# Side-chain recognition between a minibinder and a Streptomyces epimerase/dehydratase

A protein surface that mixes nonpolar side chains, charged groups and an exposed strand poses three chemical problems at once. A partner must cover the hydrocarbon, accommodate the charges and replace the hydrogen bonds to water that it displaces. Here the surface belongs to an NAD-dependent epimerase/dehydratase family protein from Streptomyces, and the partner is a 65-residue minibinder with a helix and three strands.

Target sequence: MSARYGSRATIVRPGKVVGPYDVQAGLTYWVRRAARGGRVALPGRPEQPVQVIDSRDLARLVVQLLVDDRPCAFHAVGPAEPTTIADLIHTCARAAGSKVDLVPVPAERVPRSLPLIRPESTWSTQRRSPARARAAGMPATPLAVTVADVLTWDRARGAWLVSRRGGKAALWGLIASMGKGTQLHPGLRV

Starting binder: SSRAFPAKLESILLGAFIQGFNSNPKKFSAVYPLDGGESLVLEIESEDDDDDDDAELTIRVKLVN

Predicted complex (target, then binder):
Amino acid sequence: MSARYGSRATIVRPGKVVGPYDVQAGLTYWVRRAARGGRVALPGRPEQPVQVIDSRDLARLVVQLLVDDRPCAFHAVGPAEPTTIADLIHTCARAAGSKVDLVPVPAERVPRSLPLIRPESTWSTQRRSPARARAAGMPATPLAVTVADVLTWDRARGAWLVSRRGGKAALWGLIASMGKGTQLHPGLRV
Amino acid sequence: SSRAFPAKLESILLGAFIQGFNSNPKKFSAVYPLDGGESLVLEIESEDDDDDDDAELTIRVKLVN
């Protein structure tokens, strides 16, 4: 497969892709957890680095790279400033109008499968530089904006799913229709 | 390559990312026909030698005729 695309392909290595329609609940998990407020058990240190990228910024970067015919490799991470897991969780709480108290606990006492929590041995992978991607035109949506949009999407999805049967299947159908290239650009809510 | 429809291409890419990331495969490949005879070729591959859920991903894209 990759030999078929060769060295002429544009290569993008993204951070953890987040944004509206995050049905696997990566960022959405923390948005919901922070909205409940109160004490939050945090596996490991609050200073853990995390690199996310808004899927809309990723899409815009890829469009620009294809238009410019750039067969190079790019790290697509945002926001502009380094982000810790504590920063991310507090940003989620602020968006929801809640307050959280992060309580660090030993990582072995909680599952490793918590979204965006990584073993310390891998933290160097969460300090990639977005400099080439930014120079190529990648937008830098602030984390607070991404979080607010996910919160809005998640609340609307919840209400929409409650009013319909087979909500998973309906959501998948909506996502698939977005890939057919509609002529409308409905402001990233799609 | 011509710059056919940036907003349309952006929408196709966003939908493709959502489909690829939510299907959770080790490798997702798709080809999307575009106006004017070009196609968008997309591959998303997990570098899964990390033991963790957040294995690094590589996206390969190009336009083909």

All structures and outcomes described here come from a structure prediction model, and no binding has been measured. Each step mutates the baseline, the best design so far, and is judged against it.

Step 1. R3K and F17M alter the binder's helix, where Arg3 has no steady target contact and Phe17 rests on the target's Leu58 and Ala59. The result is a predicted loss, and the starting design remains the baseline. Lys3 is also unengaged, while Met17 keeps both partners. A flexible thioether may cover this patch less well than a ring, although the two mutations are not separated.

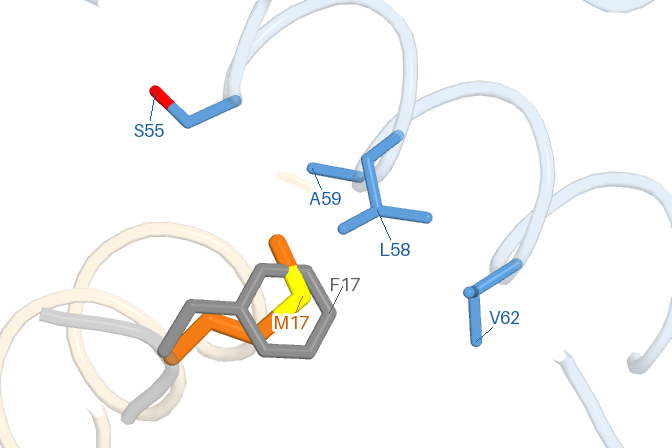
F17M beside target Leu58 and Ala59, with the old side chain gray, the new one orange and target residues blue. Only one of the repeated predictions is pictured each time, with dashes for its possible hydrogen bonds; the discussion ignores those that don't recur across predictions.

Step 2. I12Q replaces a helix residue that grazes target Met178, Gly179 and Gly181, and D52G a loop residue with no lasting contact. The pair is predicted to be deleterious and is dropped. Gln12 brushes target Met178 and Lys180, and the binder's helix gains contacts while its third strand loses some. Added polarity at position 12 or a looser loop could be responsible.

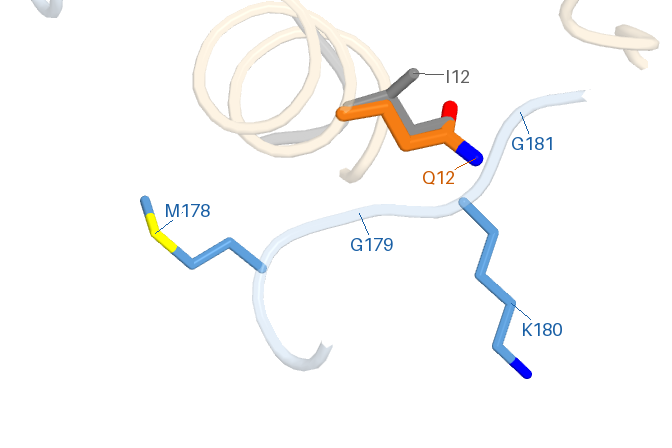
I12Q near target residues Met178 to Gly181.

Step 3. F21Y and D54Y introduce two tyrosines. In the helix, Phe21 lies against target Val17 and makes a backbone hydrogen bond to Gln24; in a loop, Asp54 touches target Arg118 and bonds to it through the backbone. The variant is predicted to bind more weakly and is set aside. The pose shifts, yet these interactions persist, and the rings add packing against target Gln24 and Pro119. The contacts alone do not explain the loss.

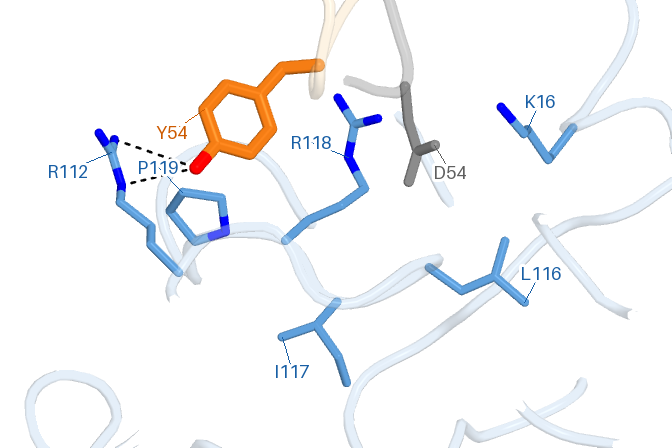
D54Y with target Arg118, Pro119 and their neighbors.

Step 4. D54N removes the charge from the same loop residue beside target Arg118. The mutation is predicted to be neutral, and the baseline stands. Asn54 still touches the arginine but lacks the backbone hydrogen bond, suggesting that neither bond nor charge contributes much in this design.

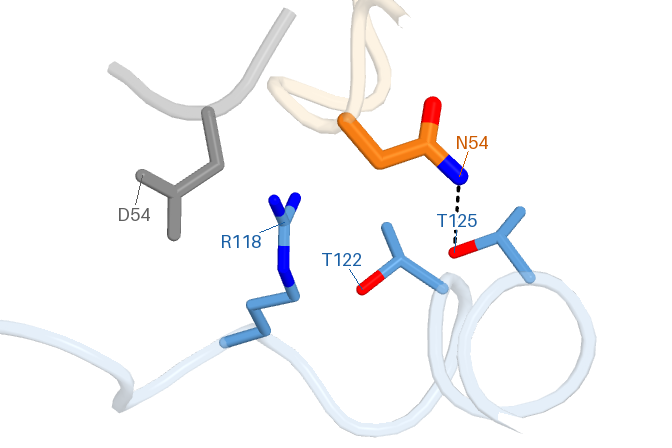
D54N near target Arg118, Thr122 and Thr125, with the old binder laid onto the new pose.

Step 5. F21M exchanges the ring lying against target Val17 for an unbranched side chain. This brings a predicted gain and becomes the baseline. Met21 gives up the backbone bond to target Gln24 but reaches Val18 and Asp22 as well as Val17. Along the helix, Phe17 now meets target Val62, Ile18 meets target Met178, and Ser11 hydrogen-bonds to that methionine's backbone. A pliable side chain at position 21 probably lets the whole helix settle more closely.

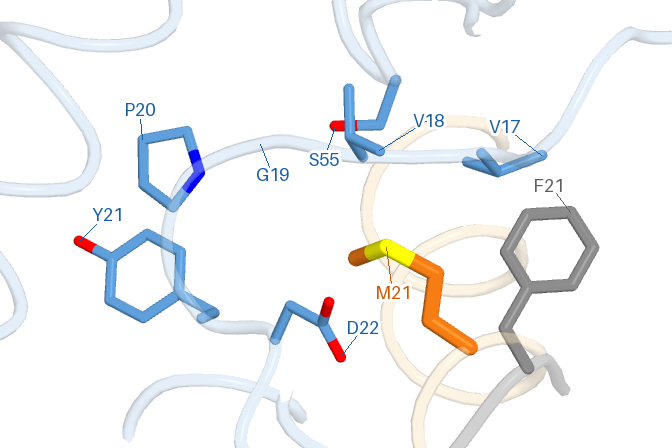
F21M among target Val17, Val18 and Asp22.

Step 6. L9K and I12L change two helix residues: Leu9 lightly touches target Val63, and Ile12 shares a main-chain hydrogen bond with target Met178. A large predicted loss follows, and neither is kept. Lys9 still grazes Val63, but the pose shifts, Leu12 has no steady partner, and binder Ser11 and Ile18 also release Met178. Either a charge beside nonpolar surface or altered branching at position 12 might unseat the helix.

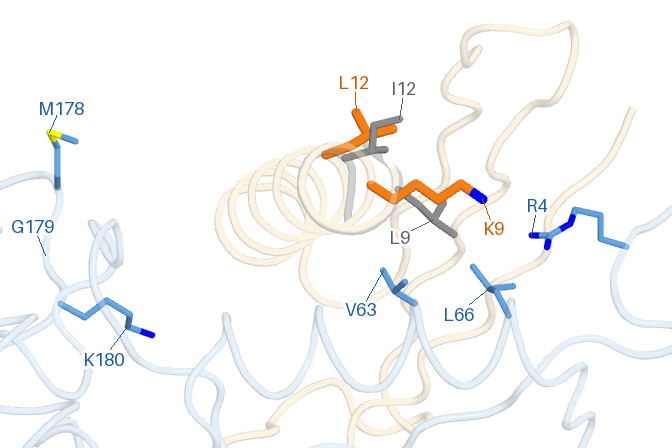
L9K and I12L with target Val63, Leu66 and Met178.

Step 7. L57I moves the branch point of a third-strand side chain that sits on target Pro14. No appreciable change is predicted, so leucine stays. Ile57 holds the same contact, although the pose moves and binder Ser11 loses its bond to target Met178. The proline appears to accept either aliphatic shape.

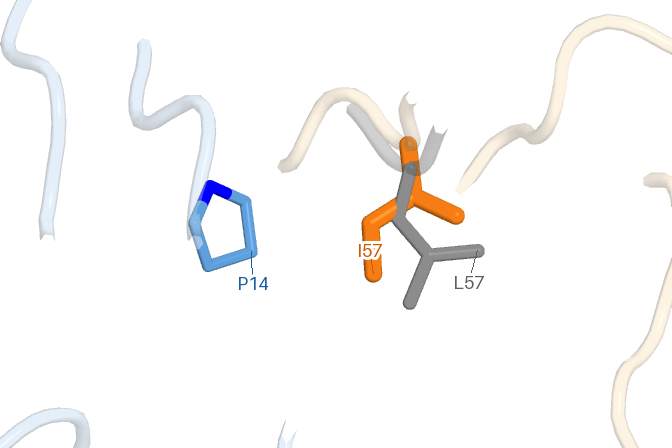
L57I beside target Pro14.

Step 8. K62R replaces a third-strand lysine that touches target Gly6. The exchange is predicted to be neutral and is not carried forward. Arg62 only skims target Ser7, Arg8, Ala9 and Leu66, so its guanidinium group seems to find nothing to exploit.

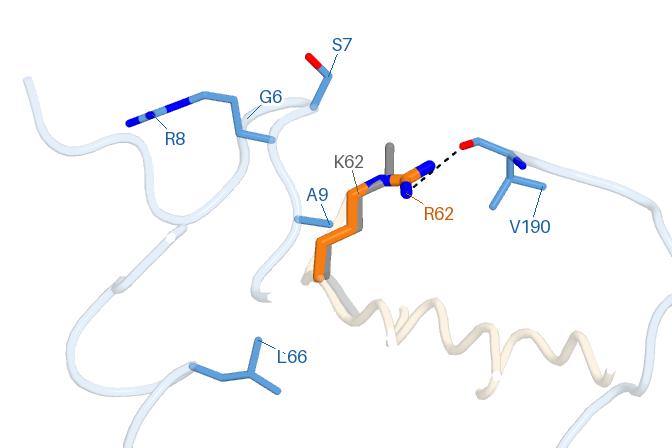
K62R near target residues Gly6 to Ala9 and Leu66.

Step 9. E10W replaces a helix glutamate that lies against target Arg60 and Val63 and forms a salt bridge with the arginine. Predicted binding is about the same, and the baseline is retained. Trp10 spreads over target Arg56, Ala59, Arg60 and Val63, while the pose shifts and binder Ser11 and Ile18 lose their contacts with target Met178. Broader packing may just repay these losses and the missing salt bridge.

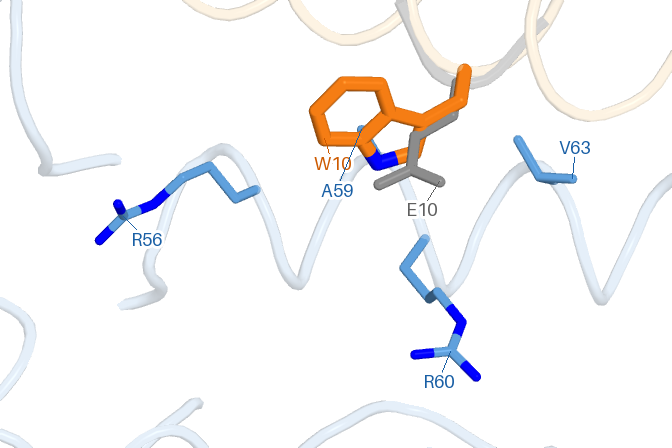
E10W with target Arg56, Ala59, Arg60 and Val63.

Step 10. P6R changes a proline early in the helix that scarcely reaches target Val63, and N24D a loop residue without a steady partner. The variant is predicted to bind more tightly, and both mutations enter the baseline. Arg6 lies across target Val63 and Val67 and hydrogen-bonds to Gln64, while Asp24 remains unengaged. Arginine plausibly suits this spot by offering methylene groups to the valines and a polar tip to the amide, but its effect is not isolated.

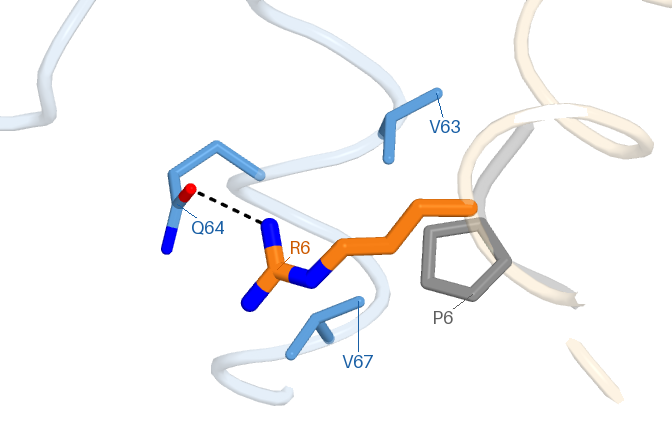
P6R beside target Val63, Gln64 and Val67.

Step 11. F17D replaces the helix ring covering target Leu58, Ala59 and Val62, and R60I a third-strand arginine that brushes target Ala9, Thr10 and Ile11. The pair is predicted to be strongly deleterious and is discarded. The binder can no longer be placed reliably, so no new contacts can be assigned. The cost of burying a carboxylate against hydrocarbon is a likely cause, though R60I may contribute.

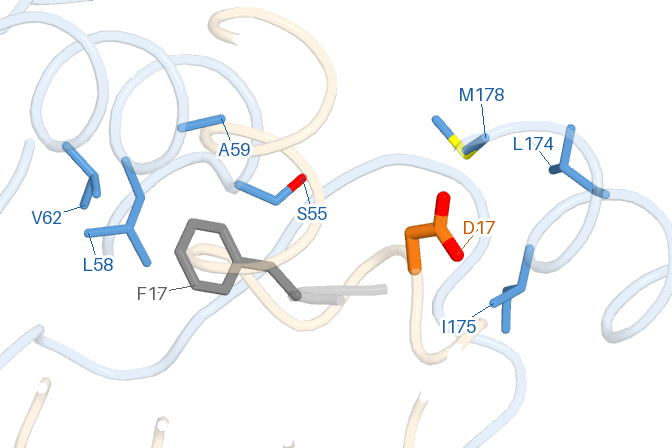
F17D near target Leu58, Ala59 and Val62, with the variant laid onto the earlier design's pose.

Step 12. L14E substitutes an acid for the helix leucine that contacts target Ser55, Arg56 and Met178. The outcome is a predicted loss, leaving the baseline unchanged. Glu14 retains only Arg56 and forms no salt bridge with it. Leucine apparently spans two separate parts of the target in a way that a water-seeking carboxylate does not.

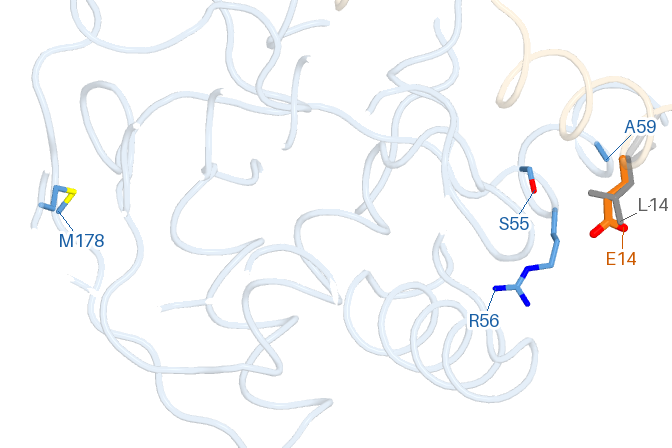
L14E among target Ser55, Arg56 and Met178.

Step 13. L14A trims the same leucine, set between target Ser55, Arg56 and Met178, to a methyl group. Here the predicted loss is large, and leucine again stays. Ala14 touches only Arg56; among other rearrangements, binder Met21 loses target Val18 and binder Ile59 loses target Val12. Since alanine fares worse than glutamate, this position probably needs bulk as well as nonpolar character.

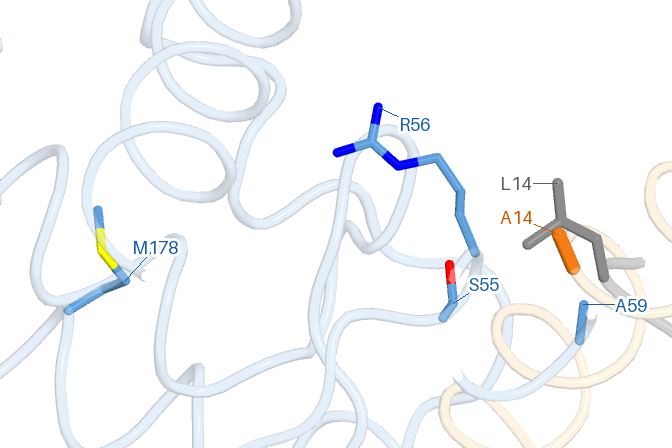
L14A with target Ser55, Arg56, Ala59 and Met178.

Step 14. A7D adds a charge at a helix position with no persistent target contact. It is predicted to be neutral and is not adopted. Asp7 likewise finds no partner and presumably remains hydrated.

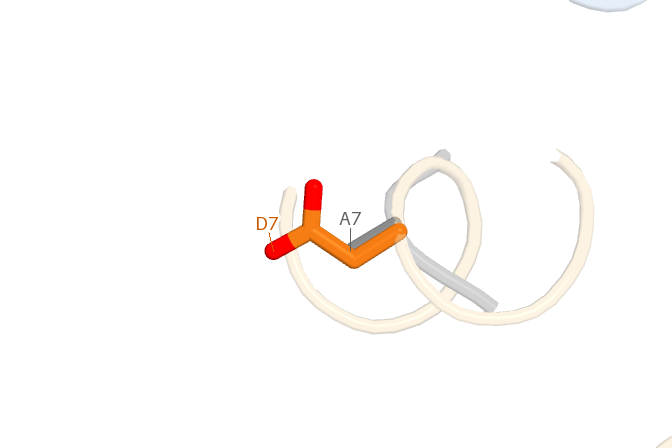
A7D, with no target residue close enough to be drawn.

Step 15. F17M is paired with Y32G. Phe17 covers target Leu58, Ala59 and Val62, while Tyr32, in the first strand, leans on target Lys180 and Gly181. The variant is predicted to bind much more weakly and is rejected. In a shifted pose, Met17 misses Val62, Gly32 makes no steady contact, and binder Ile59 parts from target Val12. Thinner packing at two sites, perhaps with a more flexible strand, could explain the result.

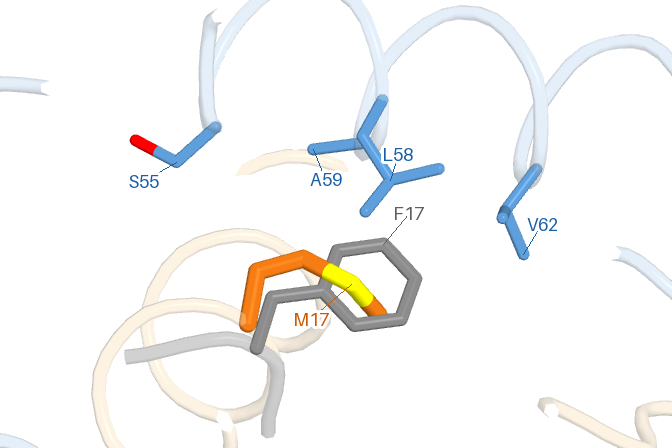
F17M near target Ser55, Leu58, Ala59 and Val62.

The best design overall is the baseline from step 10, which carries P6R, F21M and N24D. It is predicted to bind more tightly than the starting design, and its interface is modelled with confidence.

Final binder: SSRAFRAKLESILLGAFIQGMNSDPKKFSAVYPLDGGESLVLEIESEDDDDDDDAELTIRVKLVN

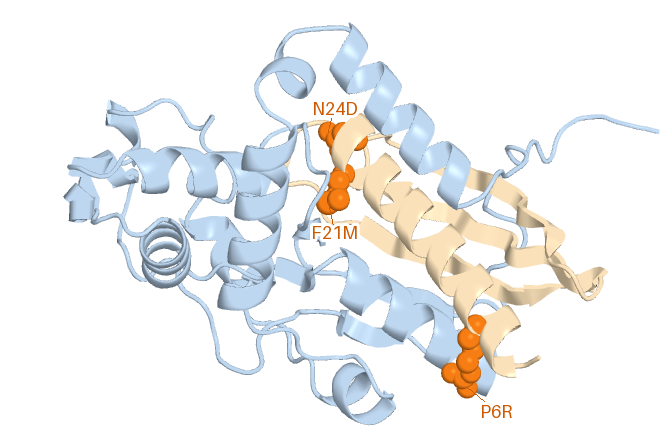
The final complex, with the target pale blue, the binder pale orange and the side chains that differ from the start as orange spheres.

The predictions favor a binder that presents a well-filled nonpolar helix face to this target. Position 14 calls for a bulky aliphatic side chain reaching target Ser55, Arg56 and Met178, and position 21 does better with flexible methionine than with phenylalanine. Phenylalanine at 17, over target Leu58, Ala59 and Val62, and arginine at 6, beside target Gln64, also appear favored, although that evidence comes from paired mutations.

In the final model, the binder's third strand supplies a second anchor: Ile59 and Val61 pair their backbones with target Val12 and Thr10 and place branched nonpolar side chains against the target. Binder Ser29 and Val31 similarly pair with target Leu184 and Thr182, though none of these four positions is tested by mutation. Binder positions 7, 10, 54, 57 and 62 each tolerate a substitution without predicted benefit. The predictions argue against shrinking or charging Leu14 and, less directly, against placing a charge at 9 or 17, replacing Ile12 or stripping the ring from Tyr32.